# Minibinder substitutions against a salmonid chemokine-like protein

The target was a chemokine interleukin-8-like domain-containing protein from Salmoninae.

Target sequence: MKCVIKCYSFCLLFLTAFLMHRRQRCLCLKTRDRVNSSNIVQSTVHQRSAMCDHVEIVVKLKIPSKHICLNPDSKMGRRIQTKWNLKN

Starting binder sequence: SKKEKIKEVEEAMIEANKLFIGAIENLNSQYKEQKANTVDEDDKEELFKDYMMILKAIIILHKEFMKFLKRVKRELEA

The two are predicted to dock like this:
């Protein structure tokens, strides 16, 4: 019985670990290079940190009402960063 | 002894249920944390799909493991 219960425990650990290894504590998993700029109601720039080793740009869209991530190295991403840095 | 082996299987069933509950609690805690740290709605949808896939796998694994232990117990009692 001890051997089979250890095997079961390992299988559970393996399955649950699948979700934990999916993220590295960054806010963004995927990015877009561009959205219609008139559809942006809010932009936030998150600088590099101990949690995430790259810049993240979060924008809130008007239609549909949701948040998405922009590529910080895109033309739009660089423009947003420049404006953000002038305000902060 | 058969009696001792039957008791070992019964104890394994109790332990398996404890492990299952703990795995579900751990998975749910990780999902809630990752969802709270996810801002993109499309990424949230992908996270939910991954969560559901893993949850279903755990439930199926547990059901099959309990069937196995119940079969072992029946064979010992025969």
């Amino acid at each position: 019985m001890k051997c089979v219960i250890k095997c079961y425990s390992f299988c559970l650990l393996f399955l649950t670990a699948f979700l934990m290894h999916r993220r590295q504590r960054c806010l963004c998993l995927k990015t877009r290079d561009r959205v219609n700029s008139s559809n942006i109601v809010q932009s936030t720039v998150h600088q590099r940190s101990a949690m995430c080793d790259h810049v993240e740009i979060v924008v809130k869209l008007k239609i549909p009402s949701k948040h998405i991530c922009l590529n910080p190295d895109s033309k739009m991403g660089r423009r947003i960063q420049t404006k953000w840095n002038l305000k902060n | 002894s058969k009696k001792e082996k039957i008791k070992e299987v019964e104890e394994a069933m109790i332990e398996a249920n404890k492990l299952f509950i703990g795995a579900i609690e751990n998975l749910n805690s990780q999902y809630k944390e990752q969802k709270a740290n996810t801002v993109d709605e499309d990424d949230k949808e992908e996270l939910f799909k991954d969560y559901m896939m893993i949850l279903k796998a755990i439930i199926i694994l547990h059901k099959e493991f309990m069937k196995f232990l119940k079969r072992v117990k029946r064979e010992l009692e025969a």

All structures and binding effects described here were predicted by computation, without experimental measurement.

## E46M

E46M, in the binder's second helix, gave neither a better nor a poorer predicted binder than the starting design. The glutamate had only grazed target R22 and K30, and methionine grazed just R22, so the charge was probably contributing little. Binder L47 gained contact with target L19. The starting design remained the template, the best design so far and the basis for further substitutions.

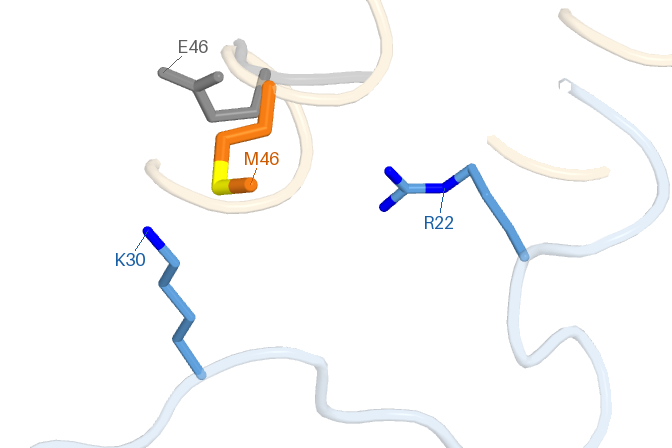
E46M beside target R22 and K30, with the old side chain gray, the new one orange and target residues blue. In every panel, a dashed line is a polar contact in that particular model; the text counts only contacts that most of the models share.

## L47N and A57M

With L47N and A57M in the second helix, predicted binding was comparable to the template's. L47 had rested against target R22, whereas the polar asparagine only skirted target R23 and L29. Methionine kept alanine's contact with target L15. Elsewhere, binder Q30 gained a hydrogen bond to the target's T16 backbone and binder L69 reached target M1, perhaps offsetting the loss. Neither substitution was kept.

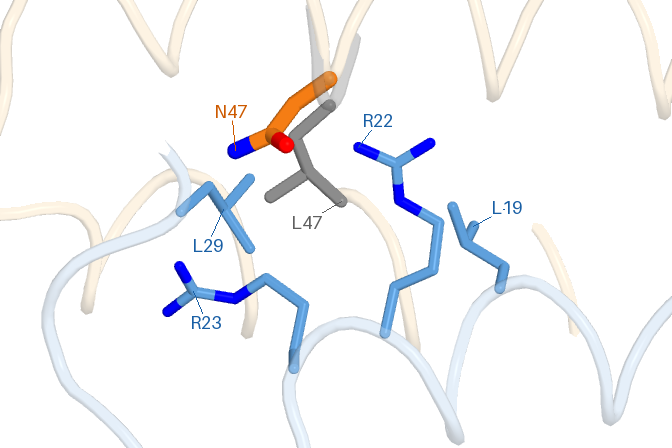
L47N with target L19, R22, R23 and L29.

## L27F

L27F, in the first helix, left the design an equivalent predicted binder and was set aside. The ring retained leucine's contact with target L19 and added target T16, while binder V39 met target H67. However, binder L19, L47 and I58 lost contact with target S9, R22 and L12, respectively. The extra bulk seemed to redistribute the packing without improving it.

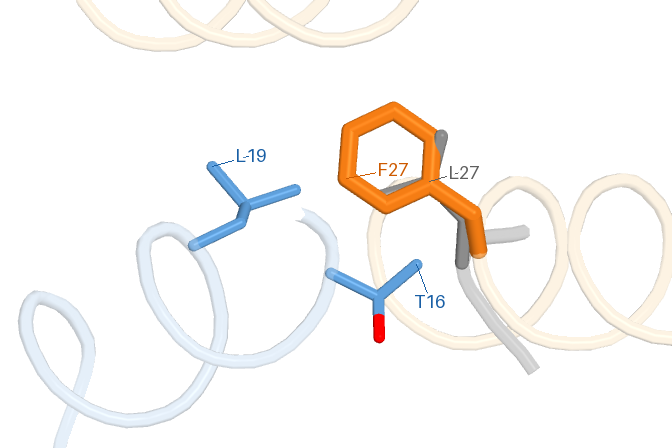
L27F next to target T16 and L19.

## E8A and E46A

The design carrying E8A and E46A was about level with the template as a predicted binder. In the first helix, E8 had leaned on target M1, which alanine scarcely reached. A46 stayed marginally near target R22. Both glutamates appeared dispensable in this setting, and the template was unchanged.

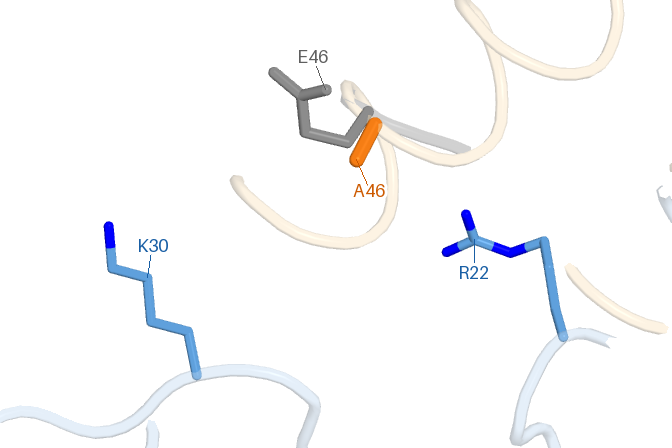
E46A near target R22 and K30.

## N37G

N37G made no appreciable difference to predicted binding and was not retained. At this position, late in the first helix, both asparagine and glycine lay at the fringe of target C26 and L27. Removing the side chain presumably cost little because it had done little.

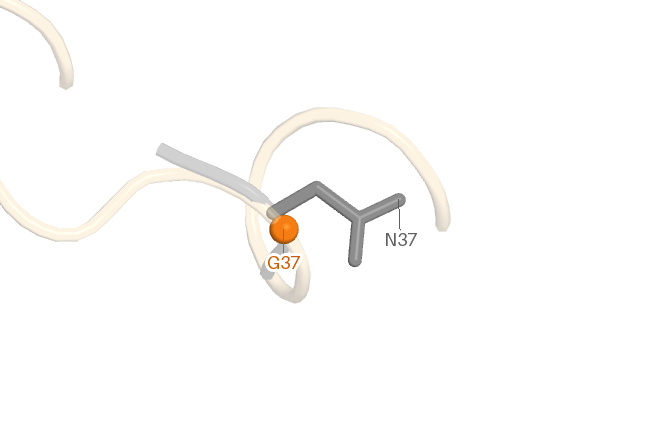
N37G, with no target residue close enough to be drawn.

## Q34S and D43E

Combining Q34S in the first helix with D43E in the second produced a similar predicted binder, so the template stood. Q34 had hydrogen-bonded to the target's L19 backbone and lain against target R23; serine was too short to do either properly. D43 had hydrogen-bonded to the target backbone at L29 and K30. Glutamate kept the packing against L29 but exchanged those bonds for a backbone-mediated one with target R22. The original bonds were apparently not essential here.

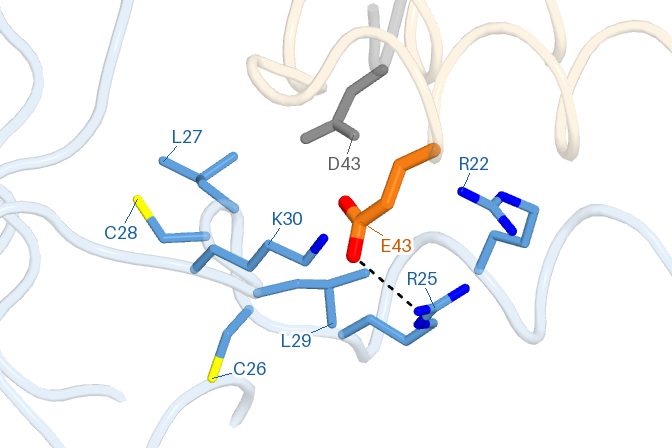
D43E alongside target R22 and the stretch from R25 to K30.

## I58F and F68E

I58F with F68E, both in the second helix, gave a poorer predicted binder and was discarded. I58 had fitted against target L12 and L15, while F68 had only brushed target V4. The new design could not be placed reliably on the target, so its contacts were unknown. A ring at 58 may have crowded the leucines, or a charge at 68 may have disturbed the binder's own hydrophobic packing; the pair did not distinguish these possibilities.

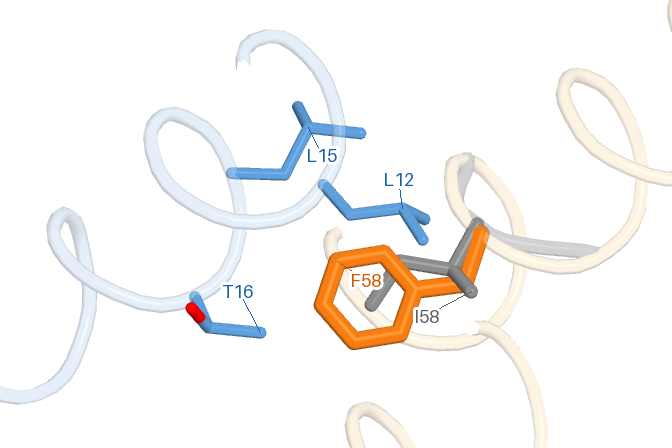
I58F laid onto the earlier design's pose, with target L12, L15 and T16.

## Q34L and N37Q

Predicted binding held steady with Q34L and N37Q, and neither was carried forward. Leucine replaced the hydrogen bond to the target's L19 backbone with nonpolar contact to L19, and still touched target R23. Q37 remained peripheral, near target Q24 and L27, and binder L47 lost target R22. Packing seemed an adequate substitute for the hydrogen bond.

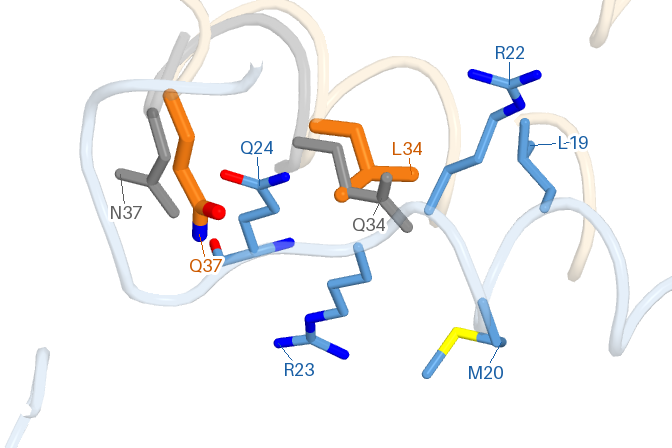
Q34L and N37Q with target L19, M20, R22, R23 and Q24.

## E15D

The first-helix substitution E15D yielded no better a predicted binder, and no poorer. Shortening the acid by a methylene largely withdrew it from target I5, while binder L69 picked up target M1. The I5 contact at this position was probably minor, and the template kept its glutamate.

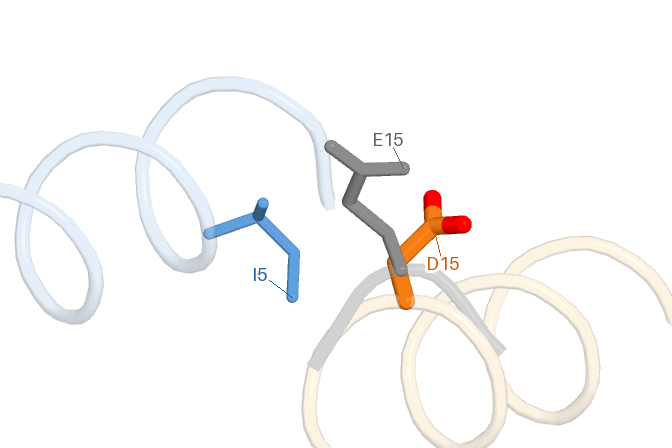
E15D beside target I5.

## L19F and V39T

L19F and V39T together matched the template in predicted binding and were not adopted. In the first helix, binder L19 had spanned target I5, Y8 and S9; phenylalanine held I5 and S9 but lost Y8. In the binder's connecting loop, threonine settled against target H67, which valine had only approached. Binder Q34 and L69 also gained target Q24 and M1, respectively, with no net benefit.

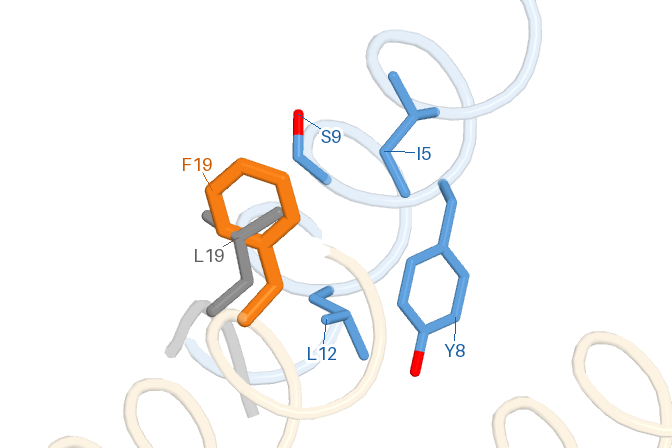
L19F with target I5, Y8, S9 and L12.

## A57R

With A57R, the design was much the same as a predicted binder, and the template stayed. Arginine contacted target L15 as alanine had, although binder I58 lost target L12. Tolerance of a long, charged side chain suggested that position 57 opened toward solvent.

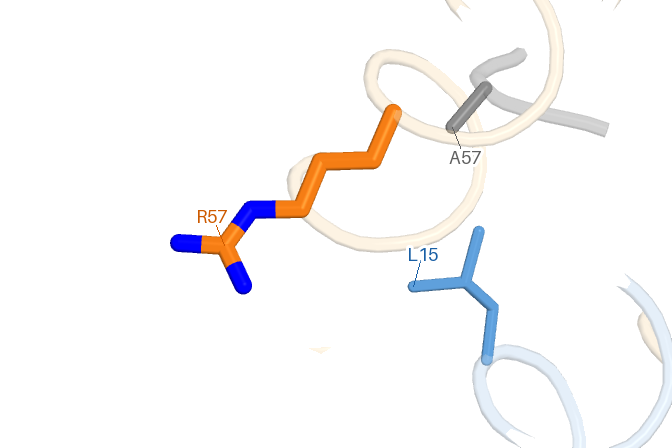
A57R next to target L15.

## A57W

A57W was likewise neutral for predicted binding and was left behind. The indole still found only target L15, and target L12 passed from binder I58 to binder L61. This position evidently had room for bulk but seemed to offer no pocket to fill.

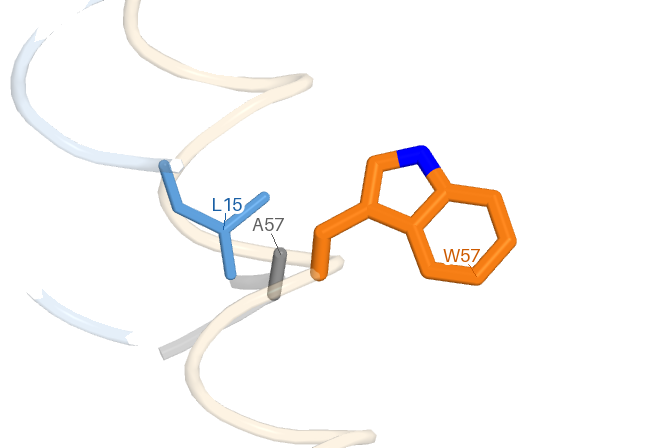
A57W next to target L15.

## D40S

D40S, in the connecting loop, produced a far better predicted binder and became the new template. Aspartate had made only glancing contact with target R32, H67 and I68, and serine was similarly tenuous against target H67, I68 and C69. The gains came elsewhere: binder V39 met target H67, binder E46 met target K30, and binder L47 met target L19.

A small, uncharged side chain may have let the loop and second helix settle against the target's strand. Serine's own contacts did not explain so large an effect.

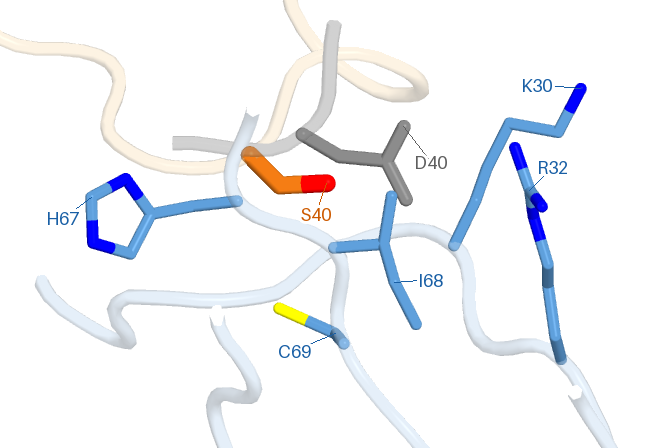
D40S with target K30, R32, H67, I68 and C69.

## Q30N

Against the new template, the first-helix substitution Q30N gave a poorer predicted binder and was dropped. Glutamine had lain against target M20 and hydrogen-bonded to its backbone; asparagine hardly reached M20 or T16. Binder L47 also lost target L19, and binder D50 lost its salt bridge to target R22. With the amide unchanged, the likely problem was reach.

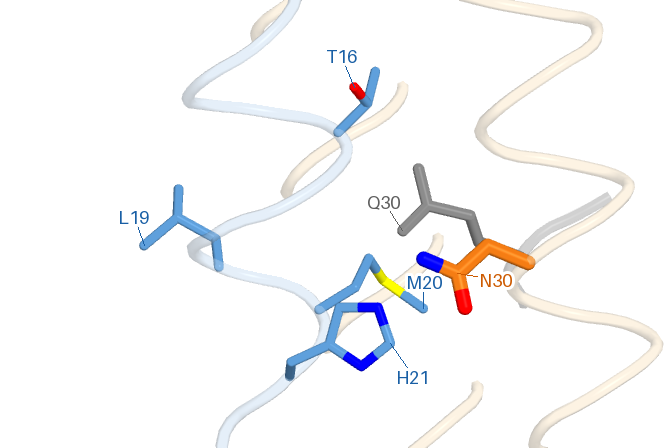
Q30N with target T16, L19, M20 and H21.

## L27I and A57V

The design with L27I and A57V was a poorer predicted binder, so neither was kept. Isoleucine retained target L19 and added T16, and valine still touched target L15. Binder Q30 gained contact with target L19 and a hydrogen bond to the T16 backbone, but binder L47 and L61 lost target L19 and C11, respectively. Both new residues were β-branched, a shape less comfortable in helices, which may have shifted the packing. Neither could be blamed individually.

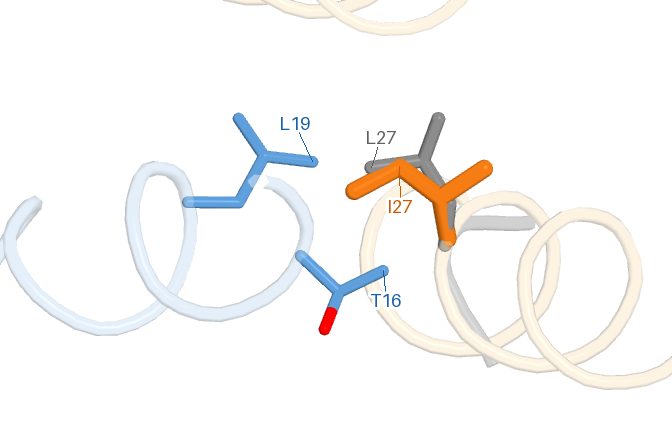
L27I beside target T16 and L19.

## E8H and Q34W

A far poorer predicted binder resulted from E8H with Q34W, and the template was retained. Histidine preserved the contact with target M1. Tryptophan gave up glutamine's packing and backbone hydrogen bond at target L19 and lay against target Q24 instead, while binder Q30 gained a bond to the target's T16 backbone. Since serine and leucine had been tolerated at 34 in earlier pairs, bulk was a likelier culprit than the lost bond, though H8 could have contributed.

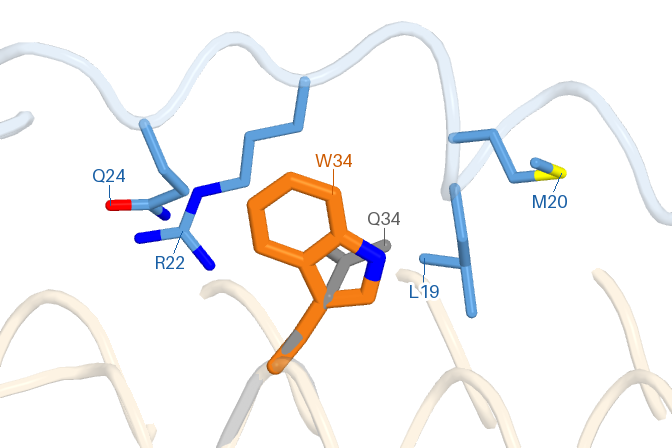
Q34W with target L19, M20, R22 and Q24.

## E41D and E46D

Shortening two second-helix acids, E41D and E46D, made a better predicted binder, which became the template. E41 had rested against target K66 and shared a backbone-to-backbone hydrogen bond with target H67. Aspartate kept both and added another hydrogen bond to the H67 backbone. D46 preserved the salt bridge that E46 had formed with target K30 in the preceding template, though not the accompanying packing, and binder V39 lost target H67.

The shorter acids may have secured these polar contacts with less flexibility to surrender, but their separate contributions were unresolved.

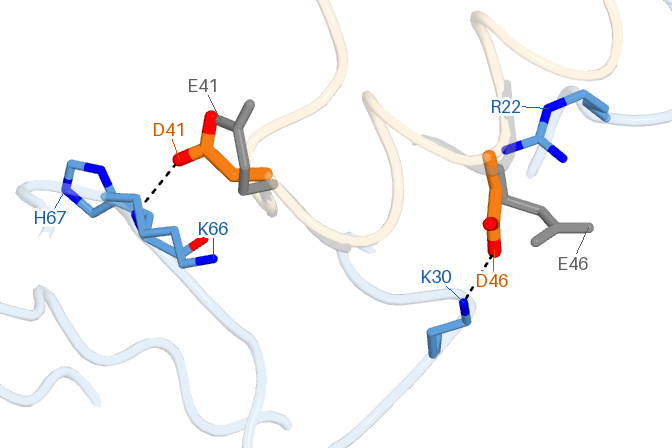
E41D and E46D with target R22, K30, K66 and H67.

## Q34L

Q34L alone left the design an equally good predicted binder and was not adopted. Leucine lost the hydrogen bond to the target's L19 backbone but lay against target L19, R22 and R23. Binder L27 and Q30 gained packing and a backbone hydrogen bond, respectively, at target T16, while binder D50 lost its packing against target R22. Again, the exchange appeared roughly even.

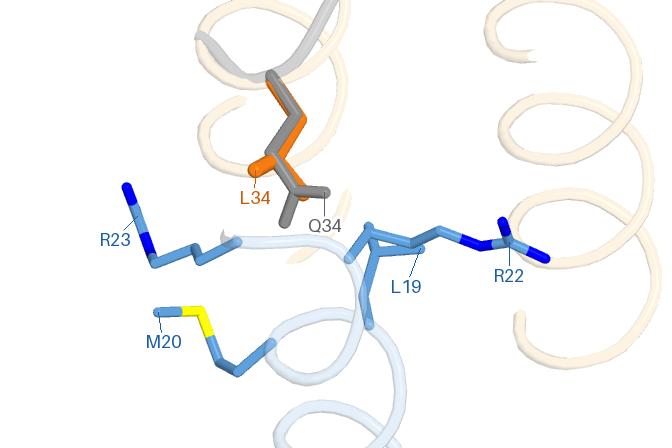
Q34L with target L19, M20, R22 and R23.

## What the predictions favored

The best design carried D40S, E41D and E46D. It was a far better predicted binder than the starting design, with a confidently modelled interface.

Final binder sequence: SKKEKIKEVEEAMIEANKLFIGAIENLNSQYKEQKANTVSDDDKEDLFKDYMMILKAIIILHKEFMKFLKRVKRELEA

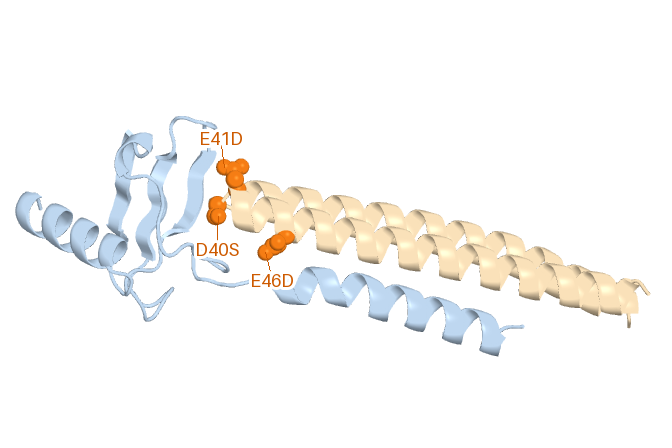
The final complex, with the target pale blue, the binder pale orange and the side chains that differ from the start as orange spheres.

The predictions favored a mostly nonpolar surface along the target's helix. Binder A12, A16, L19, A23 and L27 on one helix, and L47, I54, I58, L61 and F65 on the other, covered target I5, Y8, L12, L15, F18 and L19, with binder H62 hydrogen-bonding to target Y8. Several of these were never varied, so their importance was inferred from contacts alone.

The improvements came around the binder's loop: a small, neutral serine at 40, and short acids at 41 and 46 facing the target's H67 backbone and K30. Binder E33, D42 and D50 formed further salt bridges with target R23, R32 and R22, respectively, and binder D43 bonded to the target's L29 and K30 backbone. Binder position 30 favored glutamine's reach, while 34 accepted glutamine or leucine.

Extra bulk at binder 27 or 57 brought no predicted gain. The changes to avoid were shortening Q30 and the pairs I58F with F68E, L27I with A57V, and especially E8H with Q34W.